Side-chain changes in a nanobody against a Fulvivirga DUF4262 protein

We started from a 113-residue nanobody that the prediction could not place with any certainty on its target, a DUF4262 domain-containing protein from Fulvivirga. All structures and outcomes here were computed rather than measured, and real binding may differ.

The target: MTSEEKIVSDIKSYGWHIISVFEGSESYQFSYTIGLYRTYNVPELVISGLPREISCSILSHIVEDIKSGKRVGANMKSADYIEGYSCYFGLVDKPKYAEYFGKALWYYNGDNFPMLQCVWPNSDNLFPWETKMVFNQDILFNN

The starting nanobody: QVQLQESGGGLVQPGGSLRLSCAASGTISRNDIMGWYRQAPGKERELVASIAGEDLISYAESVEGRFTISRDNVKNTLYLQMNSLKPEDTAMYYCRDYLRDSWGQGTQVTVSS

In silico complex, binder last:
């Protein structure tokens, strides 16, 4: 089964799919969704810089909240997904899509879908724009 | 900043066991995201195991069923129990704290007769 066939099958069967991308020379590892927009009329989601299984667990939790009627939108914060820490949701800039989300661009035949990045904080609950600490997390929007 | 120090590496025969420790100089929250990485000579560093919270654990396929990650928040220590060791497990092992972007100095594990 090709990766494209798996994506289509998962979206048909479960409503969405997760792509995980290994760390590259110019980007940290990341995971993103395909299908949330088509299935639930909500933005897709991306997490940068965390291990694959942890990212998948966080994304799955967010999706279960969406299914239960909770709203997840741009410029929101939530303490529900990493215990003891707040995550921030930022709207990903369209120019970032070609570099990061090739399978989503393929599935949607273009970039006419929204993507939110779930940004995790440092141990002081500070986001990358609030501190001089270096994070191993790409930020895919202007703040 | 929390500083991390690995220990427990050494020379062991194939099929043997080792327990790695990663001691933190400050308090490690039970909610911290932590992991073990390894780097063999001439290879890229790879994630071996990770833990978030009490029970969100992941393993690389090559070590699943043989390695166990755990932590003791009273002792501020992350552990990696390595069983059924193979020569291909030979590497420098590092611990990492993701939310602090902190790495330890590493401890060498060598599996050879």
């Amino acid at each position: 089964m090709t990766s494209e066939e798996k994506i289509v099958s998962d979206i048909k069967s479960y409503g969405w799919h997760i792509i995980s991308v290994f760390e590259g020379s110019e980007s940290y590892q990341f995971s993103y969704t395909i299908g949330l927009y088509r299935t639930y009329n909500v933005p897709e989601l991306v997490i940068s810089g965390l291990p694959r299984e942890i990212s998948c667990s966080i994304l799955s939790h967010i999706v279960e909240d969406i299914k239960s009627g909770k709203r997840v939108g741009a410029n929101m914060k939530s303490a529900d997904y990493i215990e003891g820490y707040s995550c921030y949701f930022g709207l990903v800039d369209k120019p970032k899509y070609a570099e990061y989300f090739g399978k989503a661009l393929w599935y949607y035949n273009g970039d006419n879908f929204p993507m939110l990045q779930c940004v995790w904080p440092n141990s002081d609950n500070l986001f990358p724009w609030e501190t001089k600490m270096v994070f191993n997390q790409d930020i895919l929007f202007n703040n | 900043q929390v500083q991390l120090q690995e220990s427990g590496g050494g020379l062991v025969q194939p099929g043997g066991s080792l327990r790695l420790s990663c001691a933190a100089s400050g308090t490690i929250s039970r909610n911290d995201i932590m992991g073990w990485y390894r780097q063999a000579p001439g290879k890229e560093r790879e994630l071996v195991a990770s833990i978030a919270g009490e029970d969100l654990i992941s393993y690389a396929e090559s070590v699943e069923g043989r390695f166990t990650i755990s932590r003791d928040n009273v002792k501020n220590t992350l552990y990696l129990q390595m069983n059924s060791l193979k020569p291909e497990d030979t590497a420098m092992y590092y611990c990492r704290d993701y939310l602090r972007d902190s790495w330890g100095q590493g401890t060498q594990v060598t599996v050879s007769s």

Residues were numbered sequentially along each chain, not by an antibody scheme. Each mutant was made from, and compared with, the best design so far, which I will call the template.

Mutant 1. S50V, in the nanobody's CDR2, came out behind in the prediction. A small hydroxyl side chain became a branched hydrophobic one, but neither version docked reliably, so no contacts could explain the result.

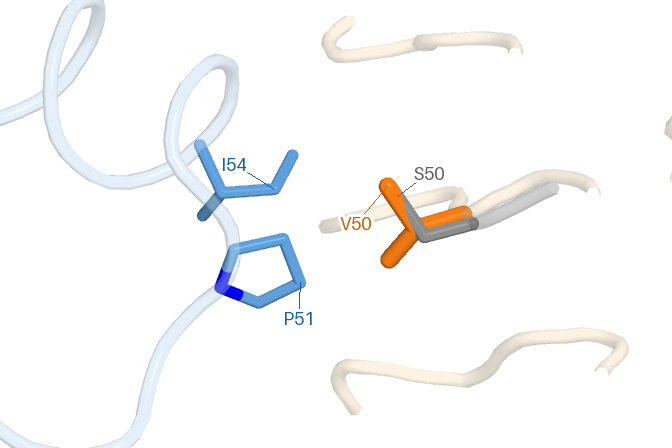
S50V with target P51 and I54, showing the old side chain in gray, the new in orange and target residues in blue. Dashes in these pictures mark polar contacts in a single prediction; the discussion ignores those that don't recur across predictions.

Mutant 2. Y98L, in CDR3, was inferior by the score. Exchanging an aromatic ring for a smaller aliphatic group left the nanobody's placement unresolved, and tyrosine stayed.

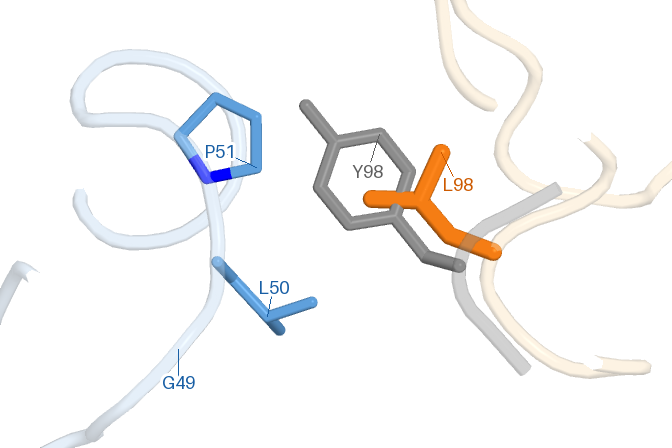
Y98L with target G49, L50 and P51.

Mutant 3. S58Y, in CDR2, was predicted to diminish binding. Tyrosine offered much more surface than serine, yet no dependable complex emerged to show why it fared worse.

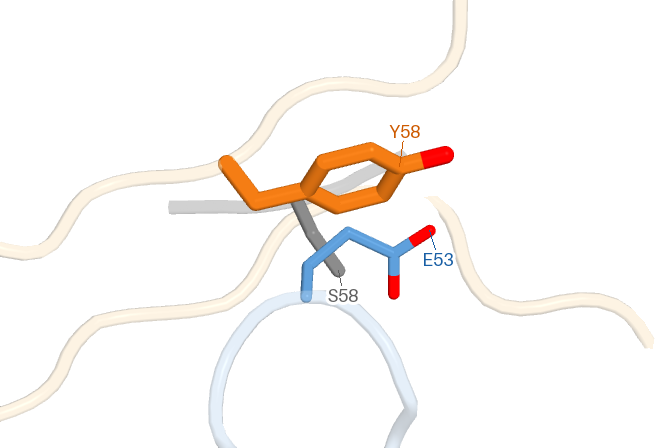
S58Y with target E53.

Mutant 4. With Y98W, the modelled interface improved. The nanobody now had a definite position, with W98 lying against target L50 and P51 and hydrogen-bonding to the backbone of target G49. Tryptophan's broad ring and NH donor probably suited this loop better than either tyrosine or leucine. This mutant became the template.

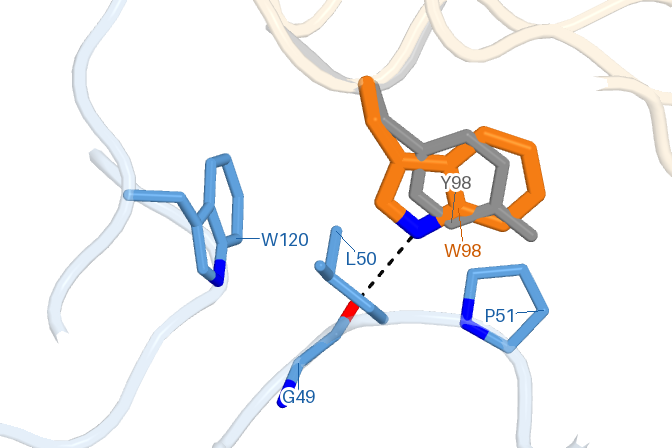
Y98W with target G49, L50, P51 and W120.

Mutant 5. L99M, next along CDR3, came out ahead in the prediction. Leucine had touched target Y85, W120, N122 and S123. Methionine kept Y85 and S123, including the backbone-to-backbone hydrogen bond with S123, while nanobody W98 gained contact with target W120. The flexible, unbranched chain may have given its neighbour room to settle. We carried M99 forward.

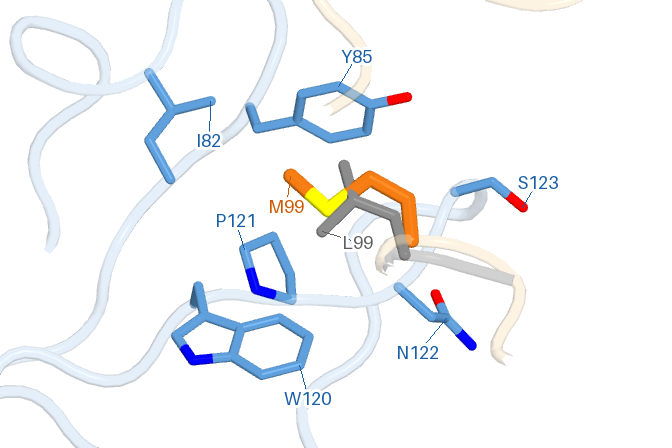
L99M with target I82, Y85 and W120 through S123.

Mutant 6. M99Y made the modelled interaction far weaker. Methionine had rested against target Y85 and S123, whereas with tyrosine the whole placement became uncertain. A rigid ring was probably too bulky for a site that had accepted two aliphatic side chains.

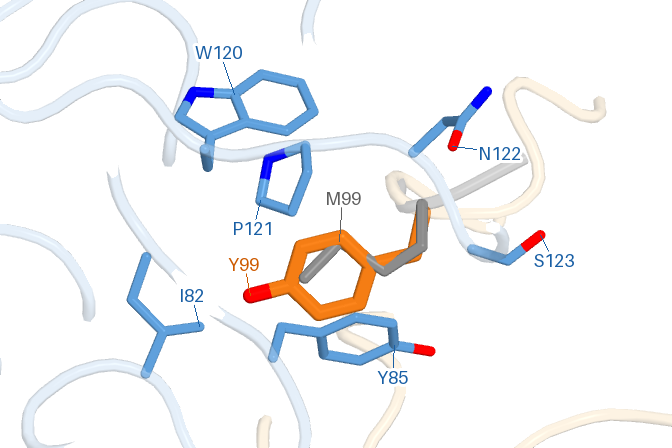
M99Y with target I82, Y85 and W120 through S123.

Mutant 7. I33Y/R100G, in CDR1 and CDR3, was inferior by the score. Tyrosine retained isoleucine's contacts with target L50 and I54 and added I58. Arginine had leaned on target S123, while glycine only grazed S123 and M133. Nanobody S50 and L56 also lost target P51 and S57, respectively, suggesting a shift in CDR2 that could have come from either substitution.

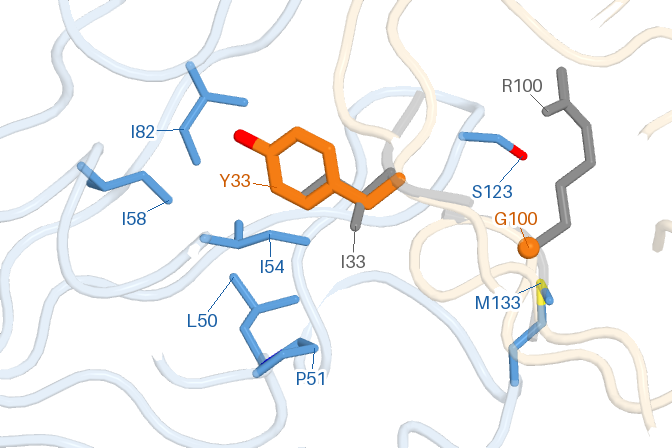
I33Y/R100G with target residues including L50, I54, I58, S123 and M133.

Mutant 8. Under L56S/S58N, both in CDR2, the modelled interface deteriorated. Position 56 traded packing against target I54 and S57 for a hydrogen bond to S57, while position 58 stayed against target E53. New contacts appeared, including a hydrogen bond from nanobody S29 to target Y85, but nanobody A52 lost target I54 and W98 lost its bond to target G49. The gains apparently did not repay the losses.

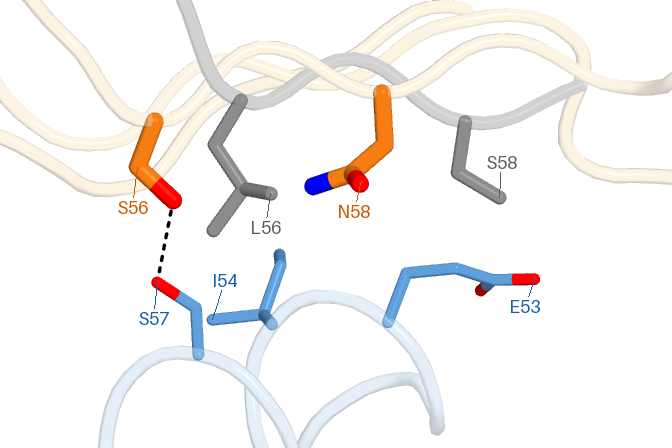
L56S/S58N with target E53, I54 and S57.

Mutant 9. L56W/D101S, in CDR2 and CDR3, was predicted to diminish binding. Tryptophan reached target S57 and I58 but gave up leucine's contact with I54. Aspartate had touched target V134 and hydrogen-bonded to N136, whereas serine bonded to the V134 backbone. Nanobody S50 also lost target P51. Both replacements of L56 had thus abandoned I54, a plausible cost, though neither was tested alone.

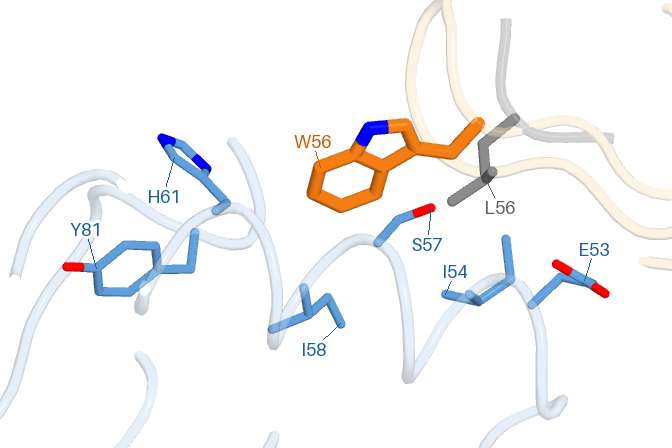
L56W with target E53, I54, S57, I58, H61 and Y81.

Mutant 10. R96V, in CDR3, fell behind in the prediction. Arginine had only brushed target N136, and valine made no lasting contact. Framework R45 gained a salt bridge to target E23, and nanobody M99 reached target P121, so the contacts did not explain the decline.

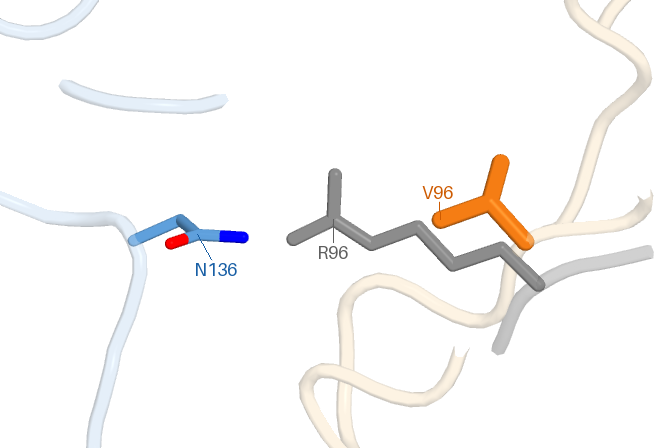
R96V with target N136.

Mutant 11. With N31V, in CDR1, the modelled interaction got weaker. Both side chains lay against target E83, leaving no lost contact to blame. A polar amide may simply have been a better neighbour for that acidic residue.

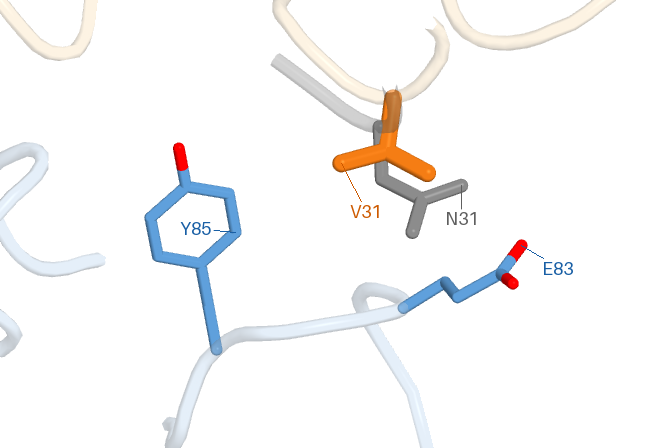
N31V with target E83 and Y85.

Mutant 12. D32N, also in CDR1, proved inferior by the score. Aspartate had hydrogen-bonded to target Y85, while asparagine made only faint contact. Since the two were nearly the same size, the likely difference was that a charged carboxylate better accepted a bond from the tyrosine hydroxyl.

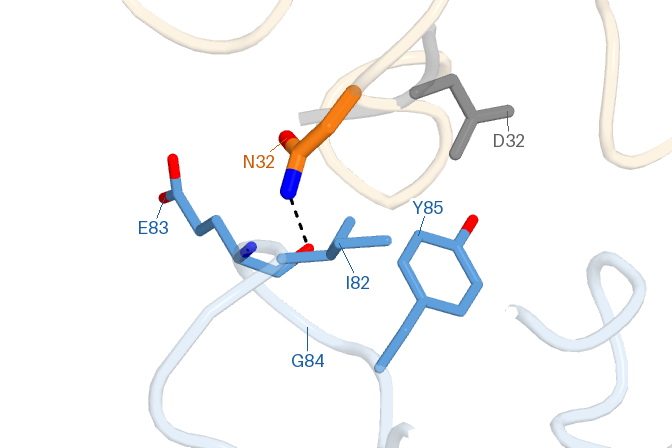
D32N with target I82, E83, G84 and Y85.

Mutant 13. The CDR3 substitution D101W was predicted to diminish binding. Tryptophan settled against target M133, giving up aspartate's contact with V134 and hydrogen bond to N136. Extra hydrophobic surface seemed a poor exchange beside this loop.

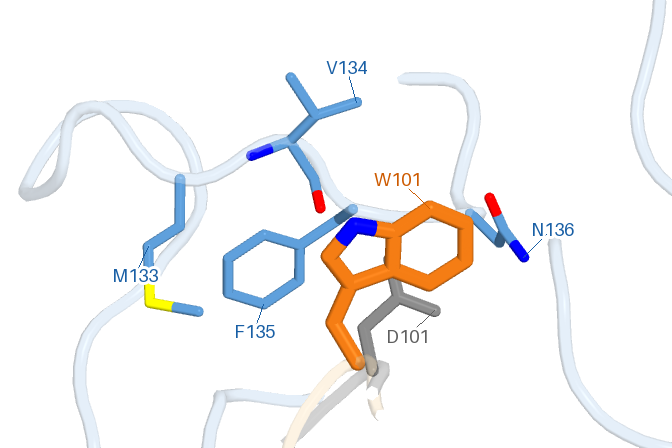
D101W with target M133, V134, F135 and N136.

Mutant 14. G53H/R100L, in CDR2 and CDR3, was superior by the score. Neither glycine nor histidine at 53 held a consistent target contact, and leucine merely skimmed target S123 and M133, where arginine had packed against S123. These contacts did not explain the gain, and neither substitution could be credited alone. Both entered the template, in which nanobody D101 now lay against target M133.

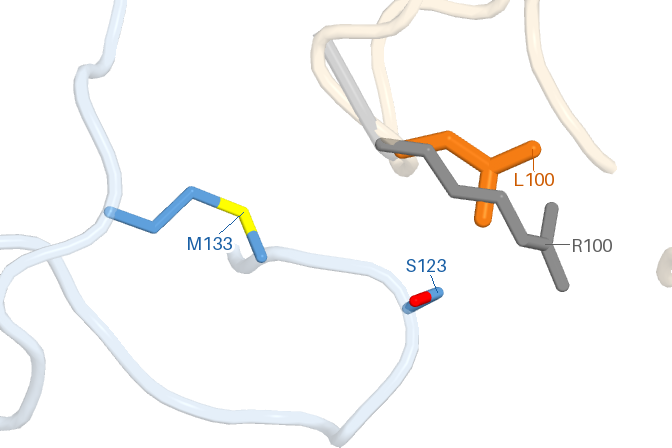
R100L with target S123 and M133.

Mutant 15. With N31Y/D101N, in CDR1 and CDR3, the modelled interface deteriorated. Tyrosine extended position 31's contact from target E83 to G84 and Y85 as well. Position 101 exchanged target M133 for a hydrogen bond to the V134 backbone. Meanwhile nanobody M99 lost its contact with target I82, which may have outweighed these additions.

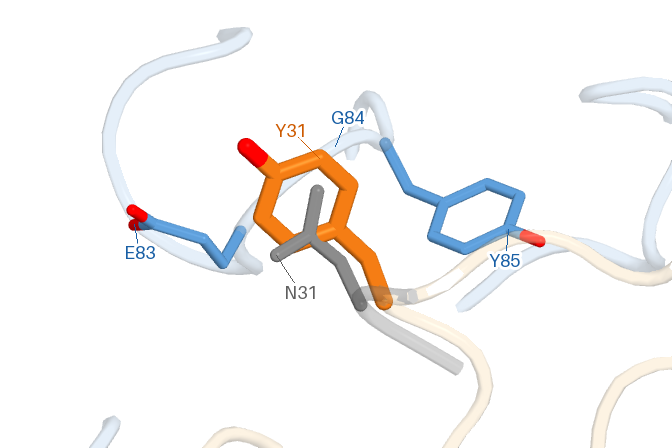
N31Y with target E83, G84 and Y85.

Mutant 16. N31Y/L100H, in the same two loops, came out behind in the prediction. Tyrosine again covered target E83 through Y85, and histidine replaced leucine's light touch with packing and a hydrogen bond at target S123. Once more nanobody M99 lost target I82. That repetition cast suspicion on the shared N31Y, although it was never isolated.

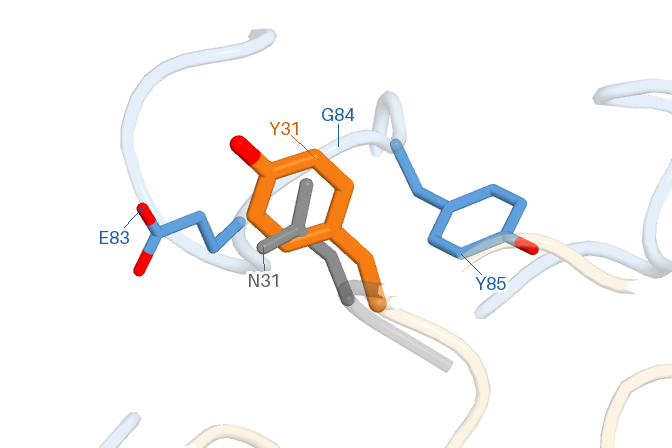
N31Y beside target E83, G84 and Y85.

Mutant 17. I33F/D101E, in CDR1 and CDR3, was predicted to diminish binding sharply. Isoleucine had nestled against target L50, P51 and I54, and aspartate against M133, but the mutant could no longer be placed reliably. Both side chains grew, so crowding was plausible at either site.

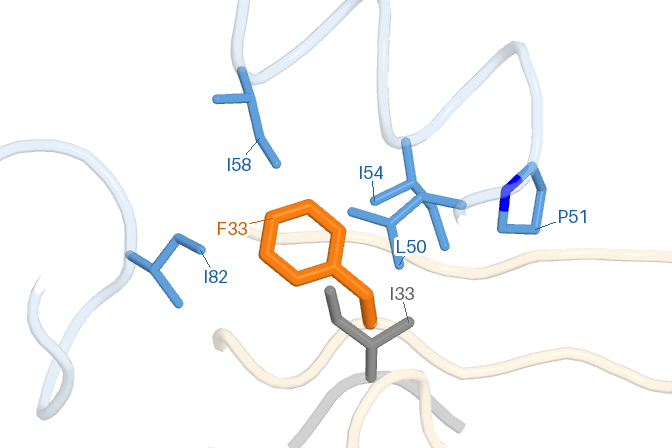
I33F with target L50, P51, I54, I58 and I82.

The best design was therefore mutant 14, carrying G53H/Y98W/L99M/R100L. It came out far ahead of the start in the prediction, with moderate confidence in its modelled interface.

Its sequence: QVQLQESGGGLVQPGGSLRLSCAASGTISRNDIMGWYRQAPGKERELVASIAHEDLISYAESVEGRFTISRDNVKNTLYLQMNSLKPEDTAMYYCRDWMLDSWGQGTQVTVSS

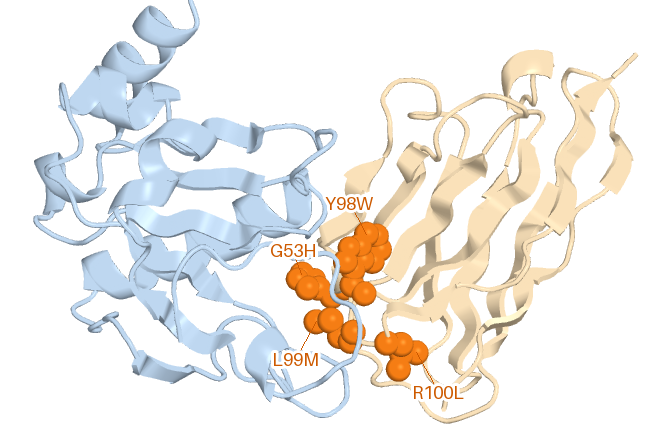
The final complex, with the target pale blue, the nanobody pale orange and side chains differing from the start as orange spheres.

So what did this target want from a binder? In CDR3, the predictions favored tryptophan at 98, lying against target L50, P51 and W120 and bonding to the G49 backbone. Beside it they favored flexible methionine at 99, among target I82, Y85, W120 and S123. The hydrophobic patch of target L50, P51 and I54 was covered by modestly sized nanobody side chains: I33, L47, S50, A52 and L56. Around that core, the predictions preferred polar residues, namely aspartate at 32 for target Y85, asparagine at 31, arginine at 96 and aspartate at 101. H53 and L100 were supported only as a pair.

The predictions argued most clearly against tyrosine at 99, and also against removing the charge at 32 or placing tryptophan at 101. Aromatic rings at 31, 33 and 56 looked unfavorable too, though only in double mutants. Added contacts at the edges repeatedly failed to help when the existing contacts of the core were disturbed.